The starting design was a 118-residue nanobody directed against a type II toxin-antitoxin system RelE family toxin from Burkholderiaceae.

Target sequence: MKTCELKFHPVAKNEWYELDAEVRRQMKKKLGERLKNPHVKSARLRDMPGCFYKIKLKTVGYRLVYEVVGEDAEIVVWAIGKRERNQAYLSAKRRTDSVG

Starting nanobody, numbered sequentially along the chain: QVQLVQSGGGLVQAGGSLRLSCAASVRNFSIYALGWYRQAPGKQRELVADIIGSNSTNYADSGKGRFTISRDNAKNTVYLQMNRLKPEDTAVYYCHAEELGNPSNSAWGQGTQVTVSS

Backbone model:
Amino acid sequence: MKTCELKFHPVAKNEWYELDAEVRRQMKKKLGERLKNPHVKSARLRDMPGCFYKIKLKTVGYRLVYEVVGEDAEIVVWAIGKRERNQAYLSAKRRTDSVG
Amino acid sequence: QVQLVQSGGGLVQAGGSLRLSCAASVRNFSIYALGWYRQAPGKQRELVADIIGSNSTNYADSGKGRFTISRDNAKNTVYLQMNRLKPEDTAVYYCHAEELGNPSNSAWGQGTQVTVSS
């Protein structure tokens, strides 16, 4: 099985580099794991059209939302944000709603 | 195990351009975060630019607007295009690669000297 390519939505790119270095380091680790095994059943976001998943960093309260595209060819990071206001999910939904 | 081989450096006049290259011996180049660093005599190694994924780039202020990082996953290569070079850019430049999700699988390139004369 080939490993996924990684791409960022332009706004998610900014959110990535705005993270504290420690948060970004933890997110890099989780994202690398997902690039090898992108479909994590317990992380699936069923309210979105397509194969969307979340990554949670429990100790620092951040989430990342990604989509798996093209039969596991690509992970697209749509949003990153703090857990408290469901920021990442709402941002990802807004950014993808033009599909809908 | 990641091995990185650098090329491109050298002596250039102020205002000139150089392109640094760093080729990796890996199967899954796309899962590596890549960066360029530099170290001038008597200074700590500092980040110049990094890239994660195909399109997420970040630049240190010292080179922003003049330097461009890019990657070609088909060639397992990361580049640093340096334009409008200044004497202050004189340093040894190092590429760095780190496998996402496995930070112990990382490596530095051998370093290449960039010297910018006034």
């Amino acid at each position: 099985m080939k490993t996924c390519e990684l791409k960022f939505h332009p706004v998610a790119k900014n959110e990535w580099y705005e993270l504290d270095a420690e948060v970004r380091r933890q997110m890099k680790k989780k994202l690398g794991e997902r690039l090898k095994n992108p479909h994590v059943k317990s992380a699936r976001l069923r309210d979105m059209p397509g194969c969307f998943y979340k990554i949670k960093l429990k100790t620092v309260g951040y989430r990342l939302v990604y989509e798996v595209v093209g039969e596991d060819a690509e992970i697209v990071v749509w949003a990153i944000g703090k857990r408290e206001r469901n920021q990442a999910y709402l941002s990802a939904k807004r950014r993808t709603d033009s599909v809908g | 195990q990641v091995q990185l081989v650098q090329s491109g450096g050298g002596l250039v006049q102020a205002g000139g351009s150089l392109r640094l290259s760093c080729a990796a011996s890996v199967r899954n180049f796309s899962i590596y975060a890549l960066g360029w660093y530099r170290q001038a005599p008597g200074k700590q190694r500092e980040l110049v630019a990094d890239i994660i994924g195909s399109n997420s780039t970040n630049y240190a202020d010292s080179g922003k607007g003049r330097f461009t990082i890019s990657r070609d996953n088909a060639k397992n290569t990361v580049y640093l295009q340096m334009n409008r070079l200044k004497p202050e850019d004189t340093a040894v430049y190092y590429c760095h690669a780190e496998e996402l999700g496995n930070p112990s699988n990382s490596a530095w390139g051998q370093g290449t000297q960039v010297t910018v004369s006034s």

CDR2 made most of the contacts, lying along the target's strand at Leu6 to Phe8 and against its helical residues Lys13, Trp16 and Tyr17. CDR1 touched the target's Thr3 and Leu35, CDR3 reached its Lys28 and Lys36, and framework Asn73 hydrogen-bonded to its Glu5. All structures and binding changes described here came from computational prediction, not from measurement.

## Candidate 1: position 55

The binder was altered by p.Asn55Asp in CDR2, and its predicted grip on the target tightened. Asn55 had rested on the target's Lys7 and hydrogen-bonded to the Phe8 backbone. Asp55 held no steady contact in this model, and binder Ile31 left target Leu35, so the contacts did not explain the gain. A short acidic side chain may have suited the nearby lysines. The mutation entered the parent sequence, the best design so far.

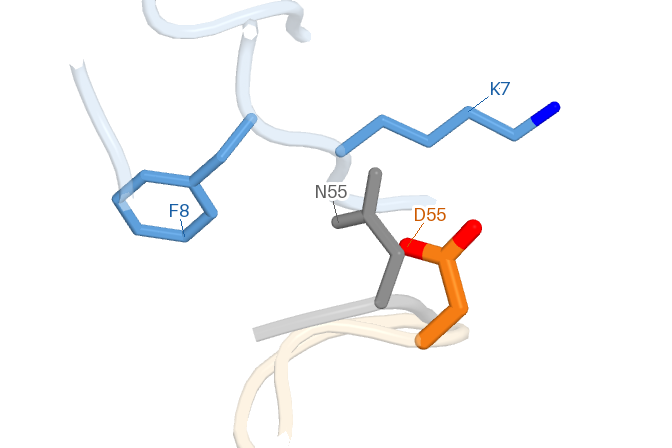
The p.Asn55Asp site with target Lys7 and Phe8, showing the old side chain in gray, the new one in orange and target residues in blue. Throughout, dashed lines are the polar contacts of just the one model drawn; only those that persist from model to model count as bonds in the text.

## Candidate 2: position 31

In CDR1, p.Ile31Leu boosted predicted binding. Ile31 had no lasting contact in the parent sequence, whereas Leu31 packed against the target's Thr3 and Leu35. Leucine branches farther from the backbone, which probably helped it reach this nonpolar surface. The mutation was carried forward.

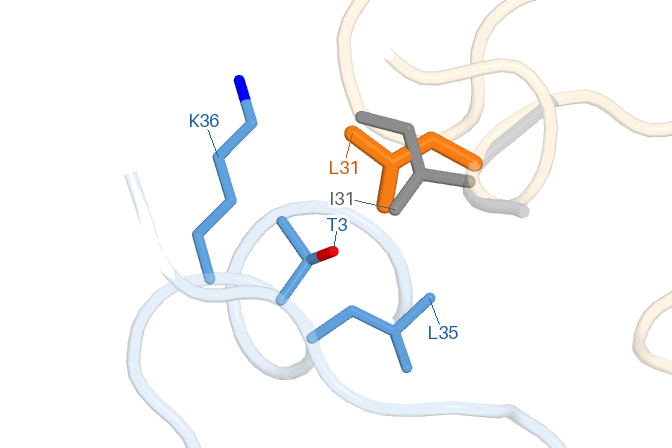
The p.Ile31Leu site with target Thr3, Leu35 and Lys36.

## Candidate 3: position 52

Next, p.Ile52Leu was examined in CDR2, and predicted binding was greatly diminished. Ile52 had nestled against the target's Leu6, Phe8 and Trp16, but the leucine variant could not be placed reliably on the target. Since the two side chains are isomers, this hydrophobic patch seemed to select for shape. Ile52 stayed.

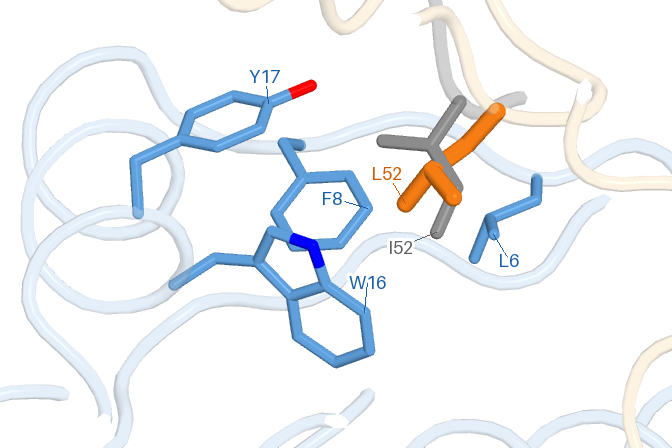
The p.Ile52Leu site with target Leu6, Phe8, Trp16 and Tyr17.

## Candidate 4: position 30

With p.Ser30Arg in CDR1, the binder appeared to match the parent sequence in predicted binding. Ser30 had only grazed the target's Thr3 and Glu5. Arg30 lay against Glu5 in a salt bridge, and binder Asn28 gained a hydrogen bond to Thr3. However, binder Glu99 lost its salt bridge to target Lys36, perhaps cancelling the benefit. Ser30 was retained.

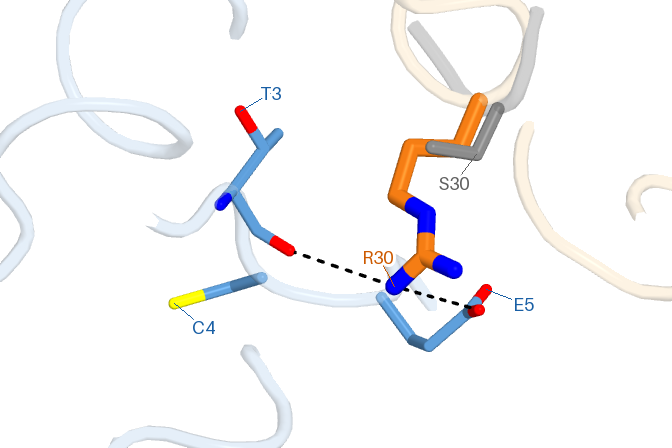
The p.Ser30Arg site with target Thr3, Cys4 and Glu5.

## Candidate 5: position 50

Comparing p.Asp50Val in CDR2 with the parent sequence gave a tie in predicted binding. Asp50 had both touched and hydrogen-bonded to the target's Tyr17, and valine kept only the packing. The backbone of binder Thr57 also lost a hydrogen bond to target Lys13. Neither bond seemed essential, and the parent sequence stood.

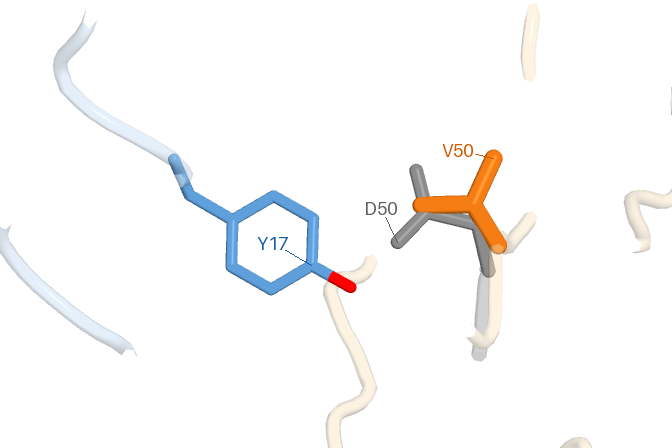
The p.Asp50Val site with target Tyr17.

## Candidate 6: position 56

The CDR2 mutation p.Ser56Leu strengthened the binder's modelled hold. Ser56 had touched the target's Phe8 and Lys13, with a backbone hydrogen bond to Tyr17. Leu56 gave up that bond but extended the packing to Trp16 and Tyr17, and covering these aromatic rings plausibly drove the gain.

Elsewhere, binder Asn28, Ser30 and Leu31 gained contacts with target Thr3, the Cys4 backbone and Lys36, respectively. Binder Asp50 lost its hold on Tyr17, as did Ile52 on Leu6. Leu56 joined Asp55 and Leu31 in the parent sequence.

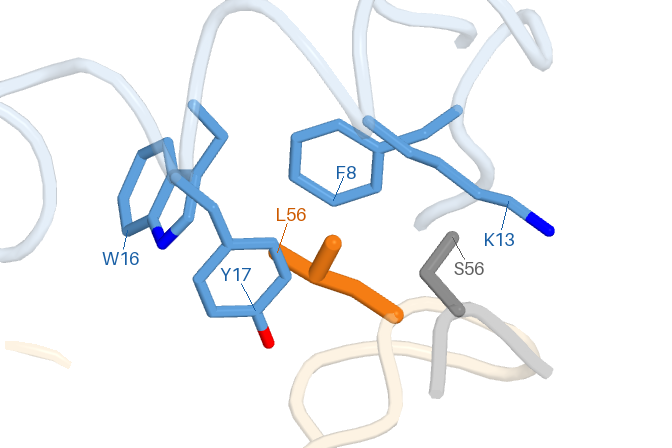
The p.Ser56Leu site with target Phe8, Lys13, Trp16 and Tyr17.

## Candidate 7: position 55

In this binder, p.Asp55Glu sharply reduced predicted binding. By now Asp55 was well seated, touching the target's Lys7 and Lys13, hydrogen-bonding with Phe8 and Lys13, and forming a salt bridge to Lys13. Glu55 kept the hydrogen bonds and the Lys7 contact but lost the salt bridge and packing with Lys13. Binder Ile52 and Asn58 also parted from target Trp16 and Tyr17. The extra methylene probably misplaced the charge, and Asp55 remained.

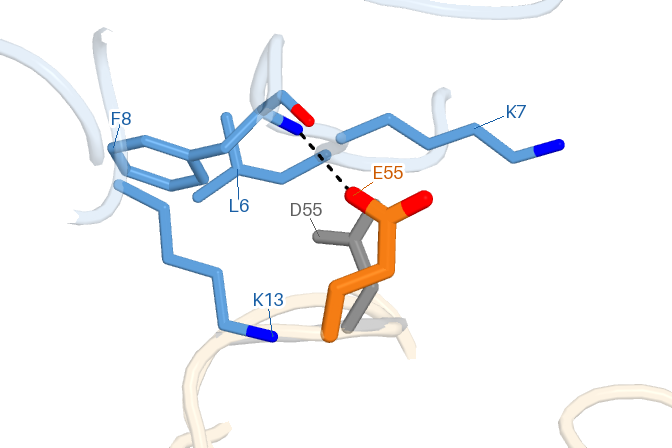
The p.Asp55Glu site with target Leu6, Lys7, Phe8 and Lys13.

## Candidate 8: position 50

When p.Asp50Glu was examined, computed binding was essentially unaffected. Both acids merely brushed the target's Tyr17, although the backbone of binder Thr57 lost its hydrogen bond to that residue. As with valine, the result suggested a peripheral, tolerant position. The mutation was not adopted.

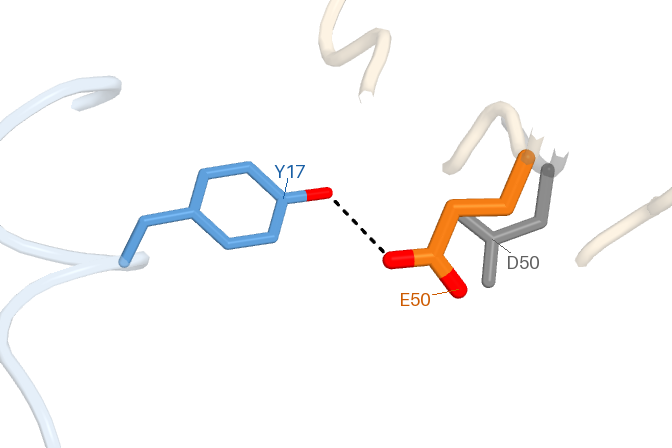
The p.Asp50Glu site with target Tyr17.

## Candidate 9: position 54

With p.Ser54Tyr in CDR2, the binder was predicted to perform about as well as the parent sequence. Ser54 had bonded to the backbone of target Leu6 through both its main chain and its hydroxyl. Tyr54 preserved the main-chain bond and traded the other for packing on target Lys7, apparently an even exchange. Ser54 was kept.

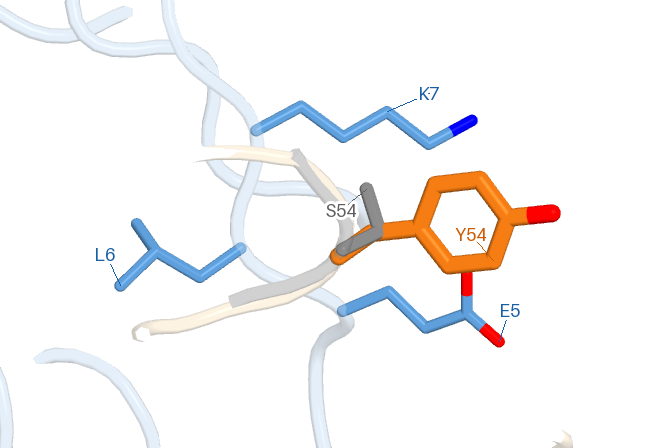
The p.Ser54Tyr site with target Glu5, Leu6 and Lys7.

## Candidate 10: position 53

Setting p.Gly53Ser in CDR2 against the parent sequence gave the parent a large advantage in predicted binding. Gly53 had scarcely met the target's Leu6. Ser53 pressed against it, but binder Ser54 lost its hydrogen bonds to the Leu6 backbone, and Asp55 came away from target Lys7. Even a small side chain seemed to push the loop off the strand, so glycine stayed.

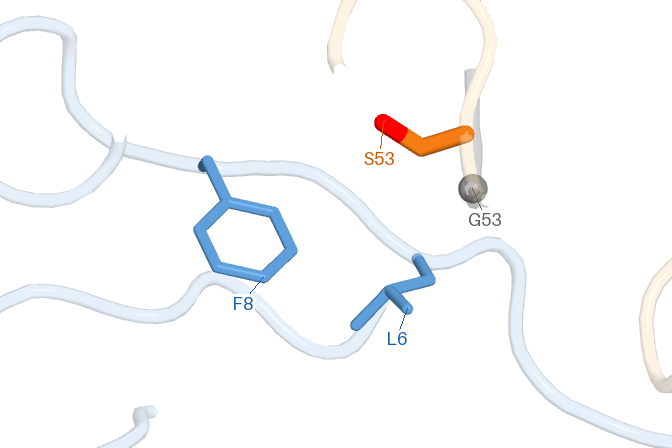
The p.Gly53Ser site with target Leu6 and Phe8.

## Candidate 11: position 56

The binder was altered by p.Leu56Thr, which loosened its predicted grip. Thr56 kept leucine's contacts with the target's Phe8, Lys13 and Tyr17 and regained the backbone bond to Tyr17, but fell short of Trp16. Binder Ile52 returned to target Leu6, while Asn28, Ser54 and Asp55 each gave up an interaction. The smaller, more polar side chain probably covered the aromatic patch less well. Leu56 was retained.

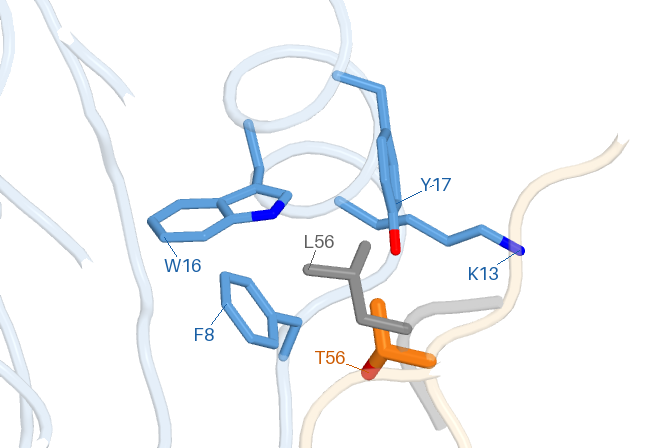
The p.Leu56Thr site with target Phe8, Lys13, Trp16 and Tyr17.

## Candidate 12: position 56

At the same position, p.Leu56Ile greatly reduced modelled binding. Isoleucine touched the target's Phe8, Lys13, Trp16 and Tyr17 just as leucine had, so the contacts offered no explanation. Both threonine and isoleucine branch at the beta carbon, which may have been awkward for this loop. Leu56 again stayed.

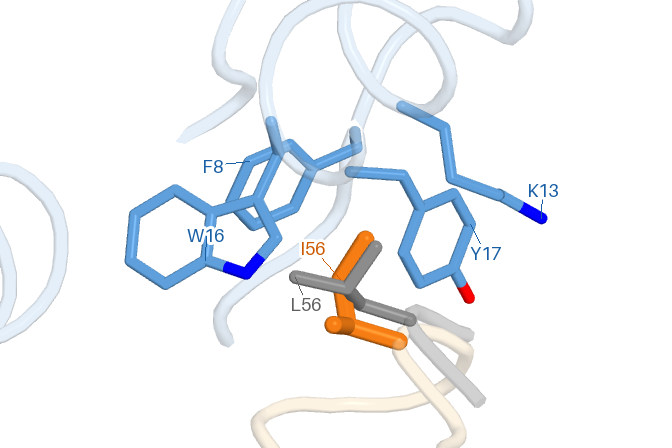
The p.Leu56Ile site with target Phe8, Lys13, Trp16 and Tyr17.

## Candidate 13: position 100

In CDR3, p.Leu100Phe was examined, and predicted binding fell steeply. Leu100 had sat against Lys28, Leu31 and Gly32 on a target helix. Phe100 kept these and also reached the target's Leu6, Trp16 and Leu35. The wider contact did not account for the drop, though a rigid ring may have crowded the site. The mutation was set aside.

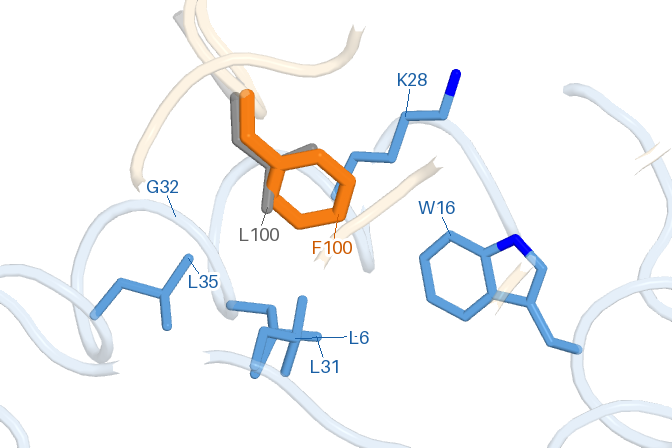
The p.Leu100Phe site with target Leu6, Trp16, Lys28, Leu31, Gly32 and Leu35.

## Candidate 14: position 57

With p.Thr57Leu in CDR2, the binder appeared level with the parent sequence in computed binding. Both residues hydrogen-bonded to the target's Tyr17 through their backbone, which likely explained why the side chain mattered little. Thr57 was kept.

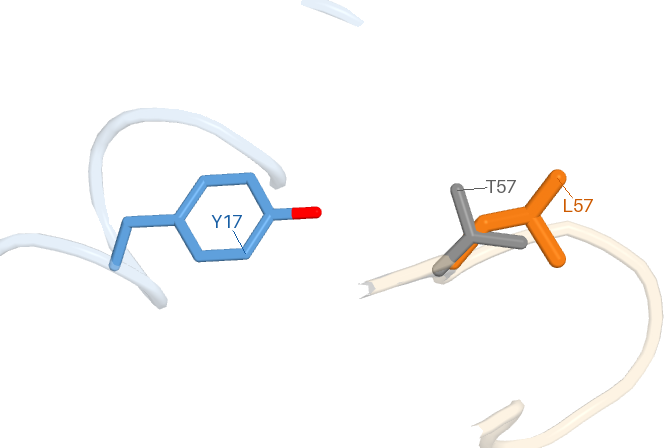
The p.Thr57Leu site with target Tyr17.

## Candidate 15: position 99

Between p.Glu99Leu in CDR3 and the parent sequence, predicted binding strongly favored the parent. Glu99 had formed a salt bridge with the target's Lys36, whereas leucine found no stable partner. Binder Ser30, Asp55 and Leu100 also lost interactions with target Cys4, Lys13 and Leu31, respectively. The bridge had disappeared in candidate 4 without a net penalty, so this wider loosening may have contributed to the drop. Glu99 remained.

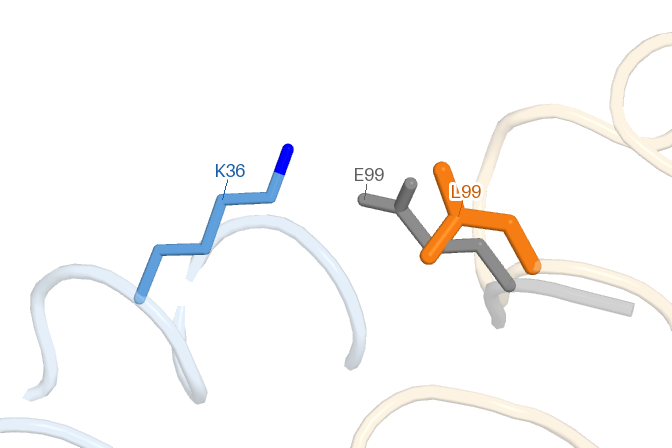
The p.Glu99Leu site with target Lys36.

## Candidate 16: position 55

The mutation p.Asp55Leu greatly weakened the binder's predicted hold. Asp55 had engaged the target's Lys7, Phe8 and Lys13, while the leucine variant yielded no dependable bound arrangement. Leucine resembles aspartate in outline but offers neither charge nor side-chain hydrogen bonding, which this site appeared to need. The parent sequence was unchanged.

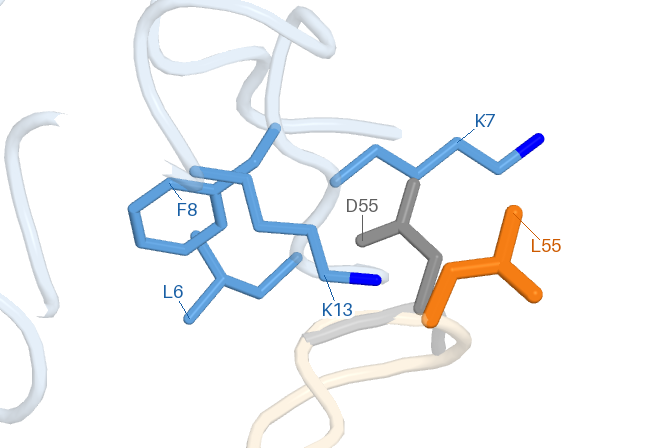
The p.Asp55Leu site with target Leu6, Lys7, Phe8 and Lys13.

## The resulting design

The best design overall was candidate 6, carrying p.Ile31Leu/p.Asn55Asp/p.Ser56Leu. Its interface was modelled with confidence, and its predicted binding was far better than that of the starting design.

Final sequence: QVQLVQSGGGLVQAGGSLRLSCAASVRNFSLYALGWYRQAPGKQRELVADIIGSDLTNYADSGKGRFTISRDNAKNTVYLQMNRLKPEDTAVYYCHAEELGNPSNSAWGQGTQVTVSS

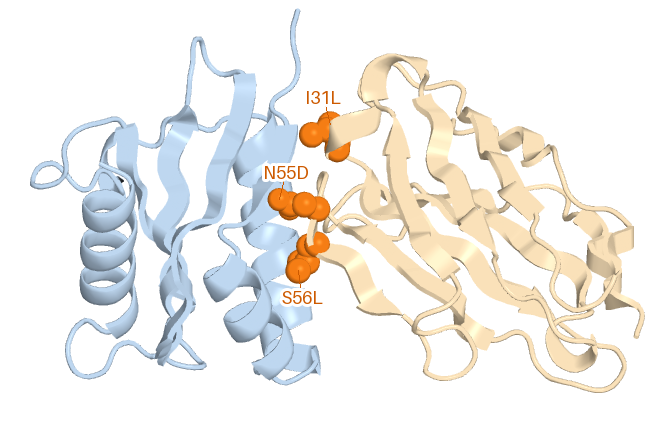
The whole final complex, with the target in pale blue, the binder in pale orange and side chains that differ from the start as orange spheres.

## What the target wanted

The predictions favored a closely fitted CDR2. They called for isoleucine at 52 against target Trp16, glycine at 53, and a backbone at 54 free to pair with target Leu6. Position 55 did best with a short acid beside target Lys7 and Lys13, and position 56 with leucine across target Phe8, Trp16 and Tyr17. Outside CDR2, the models favored leucine at 31 near target Leu35, glutamate at 99 opposite Lys36, and leucine at 100 on the helix around Gly32.

Binder positions 30, 50, 54 and 57 tolerated the substitutions tried, without predicted gain. The models argued against leucine at 52, adding a side chain at 53, a longer acid at 55, beta branching at 56, phenylalanine at 100, and replacing either key acid with leucine. At the core of this interface, the predictions rewarded exact side-chain shape and charge placement more than added contact.